# Designing a minibinder for riboflavin kinase

Target, riboflavin kinase from Lentilactobacillus: MDPKQINNLPDDHEKLTTEDLLKYRYETKGELINAQMDGQSIINPKDDPTRIPDSGEYTGIVKIADQERITPVTVKNSSKTKASAVIYLNLHGFTKLPHYSPIPVSIKWIKRR

Starting binder: PSKLEKILRIFEVFIIKTMLKIEDLIEKYEANPTPENREKLFEDIEQELKKLIRDMINVLKHYFQ

The predicted pose of the binder on its target:
Amino acid sequence: MDPKQINNLPDDHEKLTTEDLLKYRYETKGELINAQMDGQSIINPKDDPTRIPDSGEYTGIVKIADQERITPVTVKNSSKTKASAVIYLNLHGFTKLPHYSPIPVSIKWIKRR
Amino acid sequence: PSKLEKILRIFEVFIIKTMLKIEDLIEKYEANPTPENREKLFEDIEQELKKLIRDMINVLKHYFQ
């Protein structure tokens, strides 16, 4: 963990806003499901639900295995609870990814589009 | 992780995706609840559930040939 990121995080009693996640370039971790049935693939976030951005369009640094790309991503978050979310992305430019197998992935949030 | 564990993790994602889409559809209907939009809502939910079933079966076909 980057020591600067640790020093900049709010305490446990404060929820990070979407703006905070972008400001800190928070790293959301998850699992990618490479199932391109609608031209997009899906990440299941495996992080604290309060650390997932609001529904919206973003640019993020997406890392899958040893590949890292600046990628448009879409967050769908529940309007009623923050416990349910999925993240969509196009895997254009990523190579040799298995289908239908969970793959570790991370996203560092850069900006809202 | 076992084959079964991988399948269940994938199903979890598909189910969450479908729940979020249905939530959006219901909210859209509630914003303009005409009889025509009610029928559209049921049609759209049916299509999303059919898609979920198809997606789940495709995962099973991948793992069990």
């Amino acid at each position: 963990m980057d020591p600067k990121q640790i020093n900049n995080l709010p305490d446990d009693h404060e929820k990070l806003t979407t703006e905070d996640l972008l400001k800190y370039r928070y790293e959301t971790k998850g699992e990618l499901i490479n199932a391109q049935m609608d031209g997009q693939s899906i990440i299941n976030p495996k992080d604290d639900p309060t650390r997932i951005p609001d529904s919206g369009e973003y640019t993020g640094i997406v890392k899958i295995a040893d590949q890292e790309r600046i990628t448009p991503v879409t967050v769908k978050n529940s309007s009623k609870t923050k416990a349910s979310a999925v993240i969509y992305l196009n895997l254009h430019g990523f190579t040799k990814l298995p289908h239908y197998s969970p793959i570790p992935v991370s996203i560092k949030w850069i900006k809202r589009r | 992780p076992s084959k079964l564990e991988k399948i269940l993790r994938i199903f979890e994602v598909f189910i969450i995706k479908t729940m979020l889409k249905i939530e959006d559809l219901i909210e859209k209907y509630e914003a303009n609840p005409t009889p025509e939009n009610r029928e559209k809502l049921f049609e759209d939910i049916e299509q999303e559930l059919k898609k979920l079933i198809r997606d789940m079966i495709n995962v099973l076909k991948h793992y069990f040939q």

All structures and binding outcomes here are computed predictions, and experiments might disagree.

## 1. I16A, M19Y and E27D

What do I16A, M19Y and E27D do to the binder's first helix?

Computed binding holds steady, so the starting design remains the incumbent. Alanine gives up most of Ile16's packing against target Val86, while Tyr19 adds a hydrogen bond to target Thr81. Position 27 trades a hydrogen bond with target Ser79 for a salt bridge with Lys80. Gains and losses may cancel.

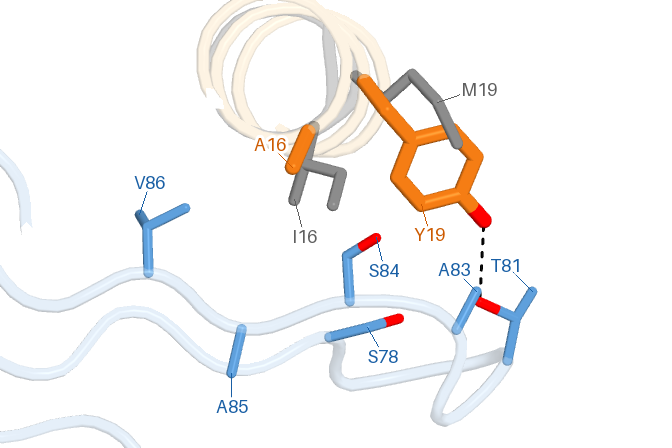
I16A and M19Y (old side chains gray, new orange) beside target Thr81, Ser84 and Val86 (blue). Here and below, any dashes link polar atoms that lie close in one sampled model; the text goes by what most predictions agree on, which may be fewer bonds.

## 2. R9T, L20F and D55R

How does the design fare with R9T and L20F in the first helix and D55R in the second?

It is predicted to bind more weakly and is dropped. Thr9 loses arginine's salt bridge to target Glu31 and its packing against Pro102, and binder Glu12 parts from target Lys46. Phe20 covers roughly leucine's patch, and Arg55 gains a salt bridge to target Asp38, apparently without making up the loss.

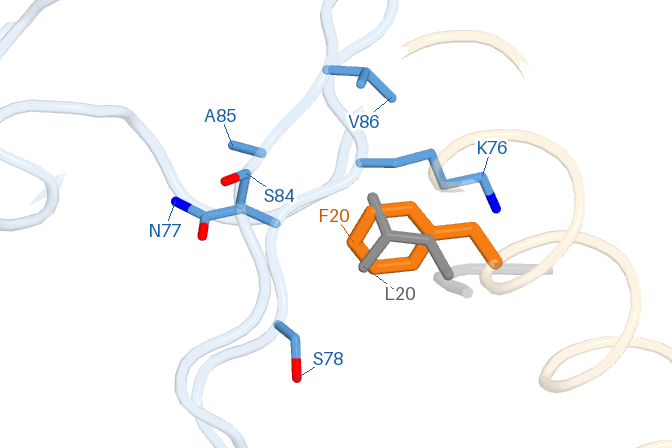
L20F among target Lys76, Asn77, Ser78 and Val86.

## 3. R9K

What about R9K alone?

Predicted binding is essentially unchanged, and the incumbent stays. Like arginine, lysine pairs with target Glu31 and rests against Pro102, suggesting that either long, positive side chain serves here.

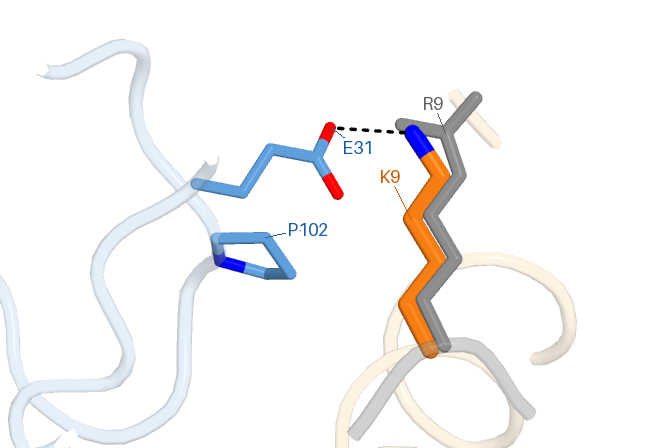
R9K beside target Glu31 and Pro102.

## 4. R9N, K17I and E27A

What follows from R9N, K17I and E27A, spread along the first helix?

Computed binding falls sharply, and none is kept. The original residues touch target Glu31, Tyr88 and Ser79, respectively, among others. The new design cannot be placed reliably on the target, so its contacts cannot tell us which substitution matters.

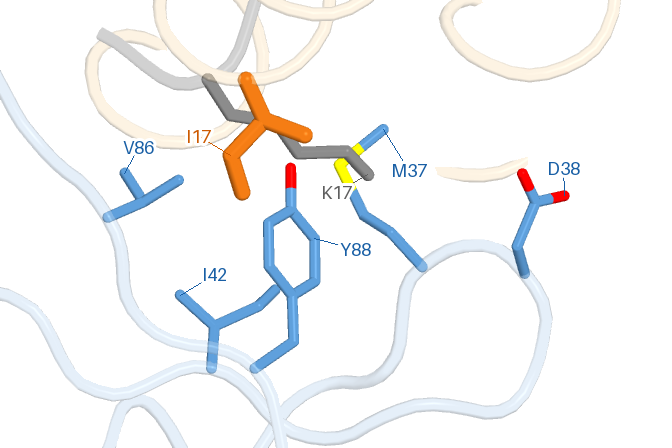
K17I near target Met37, Ile42 and Tyr88.

## 5. E23S

Does E23S, in the first helix, make a difference?

Yes, computed binding goes down, so Glu23 stays. Glutamate hydrogen-bonds to a target loop through Ser78, Ser79 and the backbone of Lys80. Serine, probably too short to reach, makes no lasting contact, and binder Glu27 also loses its bond to target Ser79.

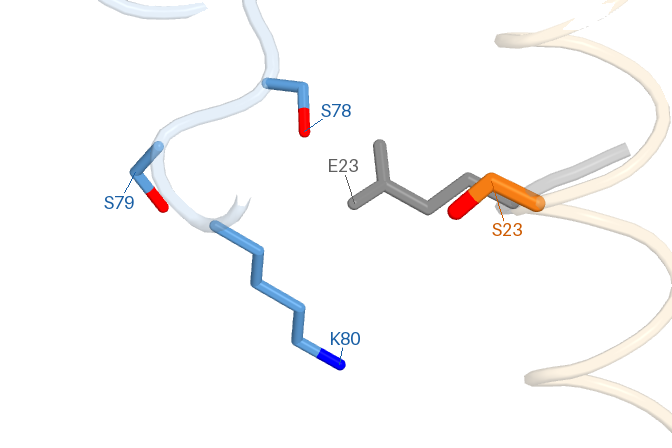
E23S beside target Ser78, Ser79 and Lys80.

## 6. E27A

And E27A, one helical turn farther along?

This design is predicted to bind about as well as the incumbent, which stays. Alanine cannot make glutamate's hydrogen bond to target Ser79, and binder Glu23 loses that partner too. Bonds to Ser79 therefore seem dispensable.

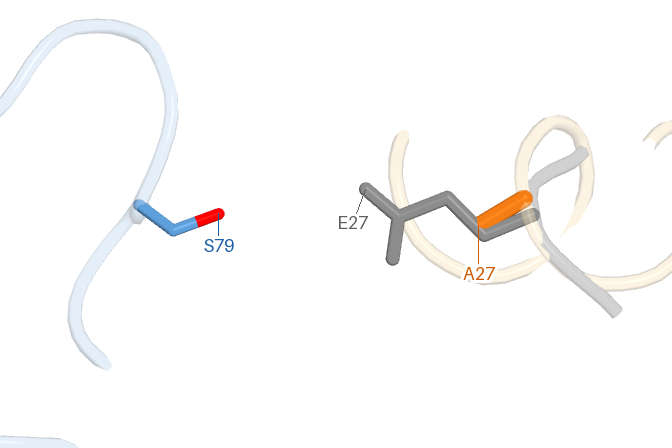
E27A next to target Ser79.

## 7. P1M, I10V and H62Y

What happens with P1M and H62Y at the binder's ends, plus I10V in its first helix?

Computed binding goes up, making this the new incumbent. Met1 reaches target Pro102, where proline had no stable contact. The smaller Val10 lets go of Pro102 but keeps target Ile33 and Tyr100. Tyr62 retains histidine's contact with target Tyr100 and adds His99. Broader packing on this loop may explain the gain, though no single substitution can be credited.

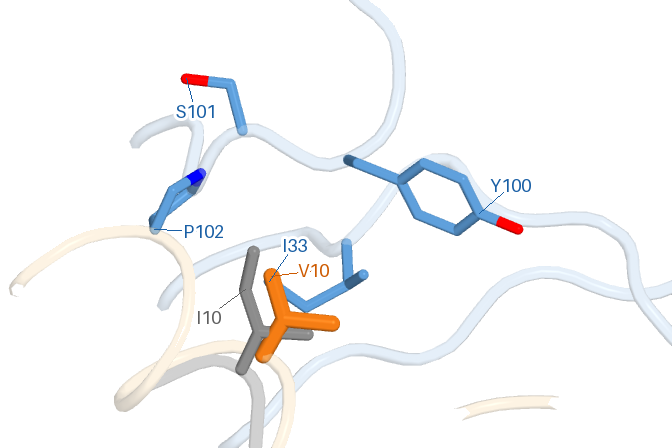
I10V among target Ile33, Tyr100 and Pro102.

## 8. V13Y, F14M and Y62S

How does the new incumbent respond to V13Y, F14M and Y62S?

It is predicted to bind far more weakly, so all three are discarded. No dependable complex emerges. In the incumbent, Val13 nestles against target strand residues Ile33, Ile42 and Asn44, with binder Phe14 alongside on Ala35 and Ile42. Tyrosine may be too bulky at 13, while Ser62 lacks the ring that met target His99 and Tyr100.

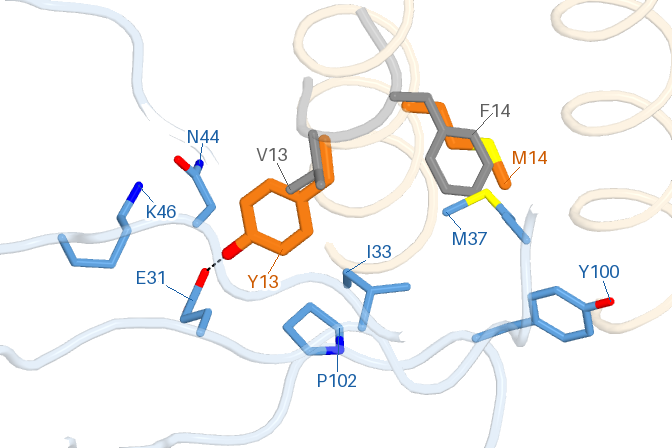
V13Y and F14M near target Ile33, Met37 and Asn44.

## 9. K6G, V13K and E23V

Where do K6G, V13K and E23V lead?

Computed binding drops steeply, leaving the binder's placement uncertain and the incumbent standing. Glycine removes the side chain that touched target Pro102 and may loosen the first helix. Lys13 brings charge to a largely hydrophobic patch, and Val23 cannot make glutamate's hydrogen bond to target Ser78. Any of these could contribute.

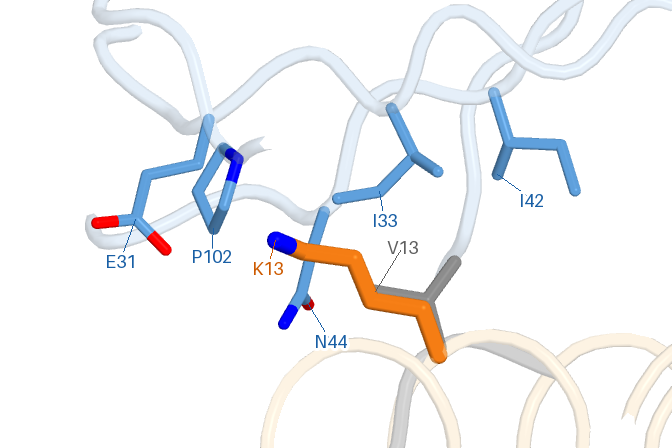
V13K, laid onto the earlier design's pose, near target Ile33, Ile42 and Asn44.

## 10. K17A

What does K17A do in the middle of the first helix?

The design is predicted to bind more tightly and becomes the incumbent. Lysine lay against target Ile42 and Tyr88; alanine touches Met37 instead, and binder Phe14 gains contact with target Tyr100. A small, helix-favoring side chain plausibly suits this hydrophobic surface better than a long, charged one.

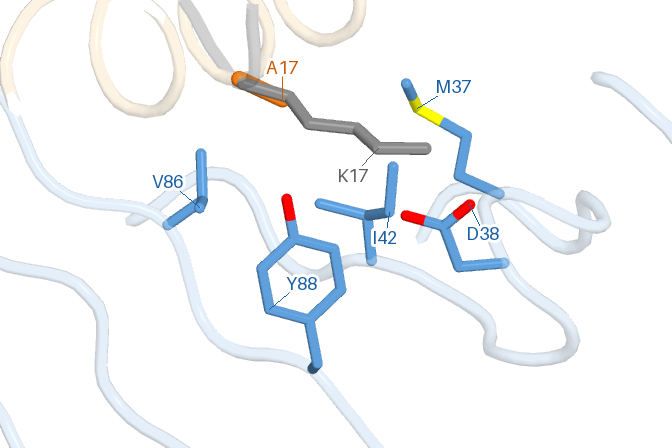
K17A among target Met37, Ile42 and Tyr88.

## 11. N58P

How does the second helix respond to N58P?

Computed binding stays level, and the incumbent is retained. Both asparagine and proline only graze target Tyr100. Proline often disrupts helices, but may cost little this close to the helix's end.

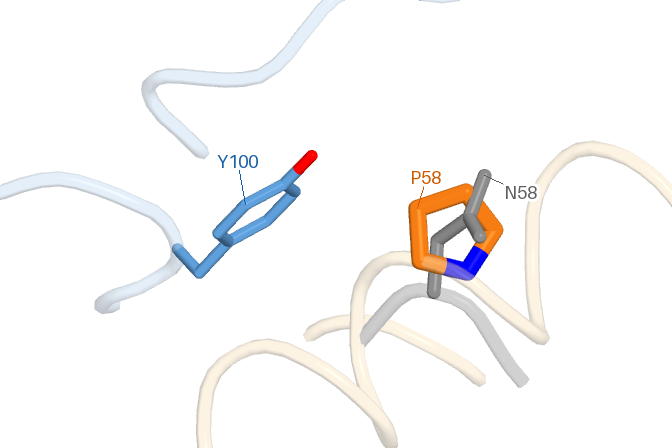
N58P near target Tyr100.

## 12. E23T

What is the effect of E23T?

Predicted binding weakens, so glutamate remains. Threonine loses the hydrogen bond to target Ser78 and finds no stable replacement. As with serine, a short polar side chain seems unable to span the gap.

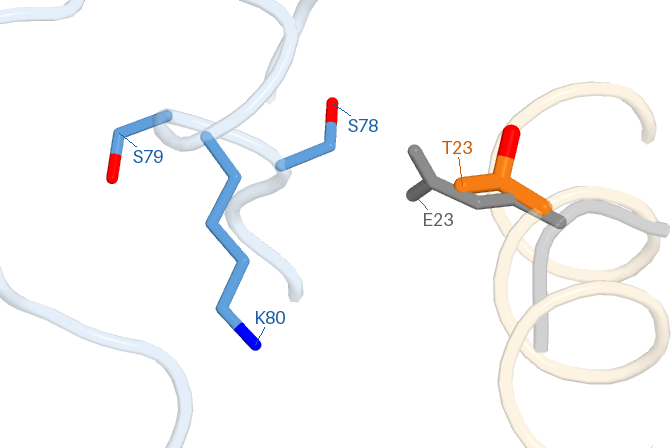
E23T beside target Ser78, Ser79 and Lys80.

## 13. R9K, N58P and Y63D

What if R9K and N58P return alongside Y63D, in the binder's tail?

Computed binding goes up, and all three carry forward. Lys9 keeps the salt bridge to target Glu31, though it sits near the like-charged Lys46, and Pro58 only brushes target Tyr100. Asp63 gives up tyrosine's packing and backbone hydrogen bond with Tyr100, but binder Phe64 now packs there. Binder Glu30 also gains a salt bridge to target Lys80.

R9K and N58P were each neutral earlier, which hints at a useful rearrangement of the tail, but Y63D has not been tested alone.

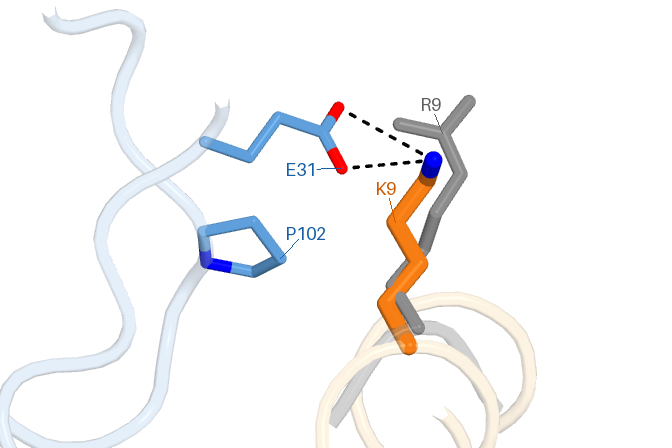
R9K with target Glu31 and Pro102.

## 14. M19Y

Does M19Y matter on its own?

Predicted binding hardly moves, so the incumbent keeps Met19. Methionine has no consistent target partner, and tyrosine merely skims target Ser78 and Thr81. This first-helix position appears peripheral.

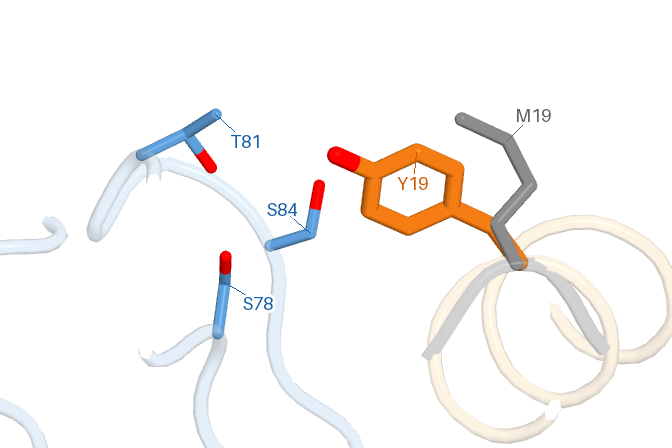
M19Y near target Ser78, Thr81 and Ser84.

## 15. A17F, E23H and F64V

What comes of combining A17F, E23H and F64V?

Computed binding plunges, and the design, lacking a credible bound arrangement, is set aside. Phenylalanine may crowd target Met37 and Val86, where alanine fitted. Histidine may not reproduce glutamate's bonds to target Ser78 and Ser79, and Val64 offers target Tyr100 less surface. These effects cannot be separated.

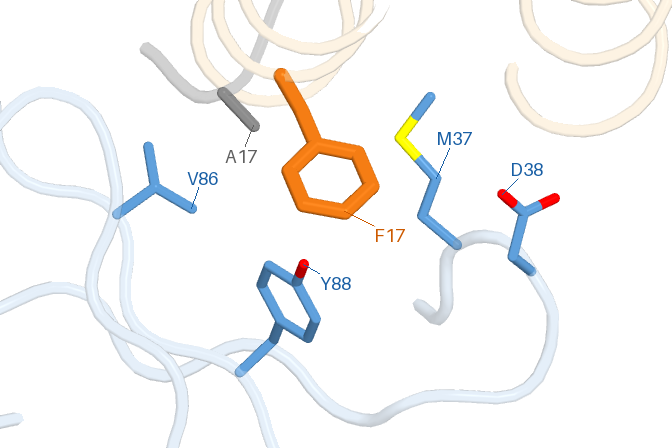
A17F among target Met37, Val86 and Tyr88.

## 16. V10Y, D24Q and E27Q

How do V10Y, D24Q and E27Q play out in the first helix?

The design is predicted to bind much more weakly, and the incumbent stays. With no trustworthy complex, explanations are tentative. Tyr10 may overfill valine's place against target Ile33 and Tyr100, while the glutamines remove negative charges near target Lys76 and Lys80, including Asp24's salt bridge to Lys76.

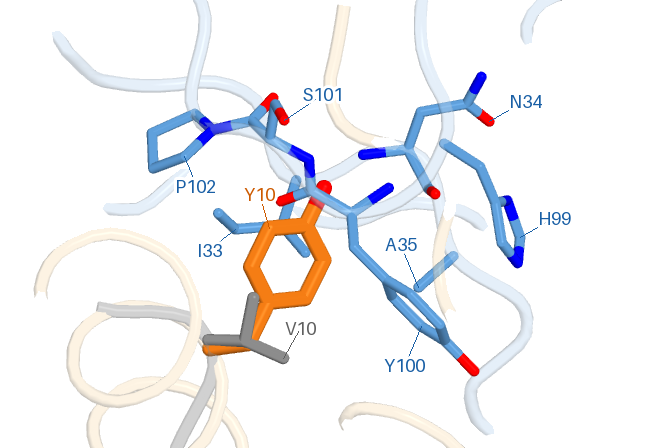
V10Y, laid onto the earlier design's pose, near target Ile33, Ala35 and Tyr100.

## 17. L20F, D24P and Y62F

What do L20F, D24P and Y62F bring?

Computed binding goes far down, no convincing placement is found, and none is adopted. Pro24 cannot form aspartate's salt bridge to target Lys76 and may kink the first helix. Phe20 adds bulk where leucine met target Ala85 and Val86, and Phe62 removes a hydroxyl from the ring beside target His99 and Tyr100. Proline is a plausible but unproven cause.

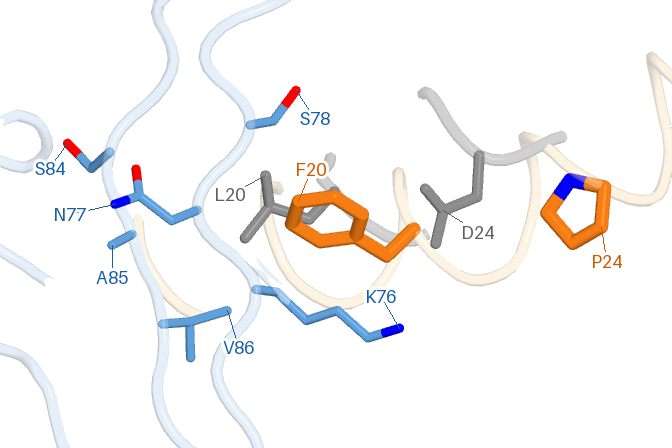
L20F and D24P near target Lys76, Ser78 and Val86.

## What this target wants

The best design is design 13, predicted to bind far more tightly than the start. It carries P1M, R9K, I10V, K17A, N58P, H62Y and Y63D.

Its sequence: MSKLEKILKVFEVFIIATMLKIEDLIEKYEANPTPENREKLFEDIEQELKKLIRDMIPVLKYDFQ

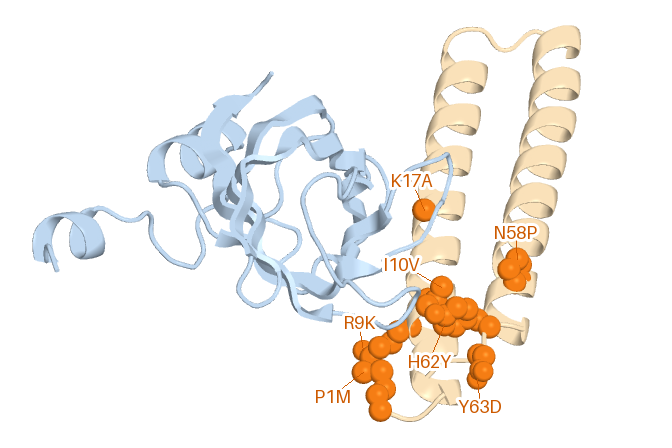
The final complex, with the target pale blue, the binder pale orange and side chains that differ from the start as orange spheres.

The predictions favor a helix that presents a hydrophobic face to the target's strands and neighboring loops. Binder Val10, Val13 and Phe14 cover the area around target Ile33 and Ile42, while binder Ile16, Ala17 and Leu20 gather around target Val86. The evidence for a small side chain is clearest at 17.

Around that face, they favor a long positive residue at binder position 9 for target Glu31, and glutamate at 23 to reach the target's Ser78 loop. Binder Glu12, Asp24 and Glu30 pair with target lysines, although their separate value is untested. At the binder's ends, Met1 and the aromatic Tyr62 and Phe64 cover the target loop from His99 to Pro102. Binder positions 19, 27 and 58 appear more forgiving.

The predictions argue against shortening Glu23. They also caution against large rings at 10, 13 or 17, charge at 13 and proline at 24, though those warnings all come from designs with several substitutions at once.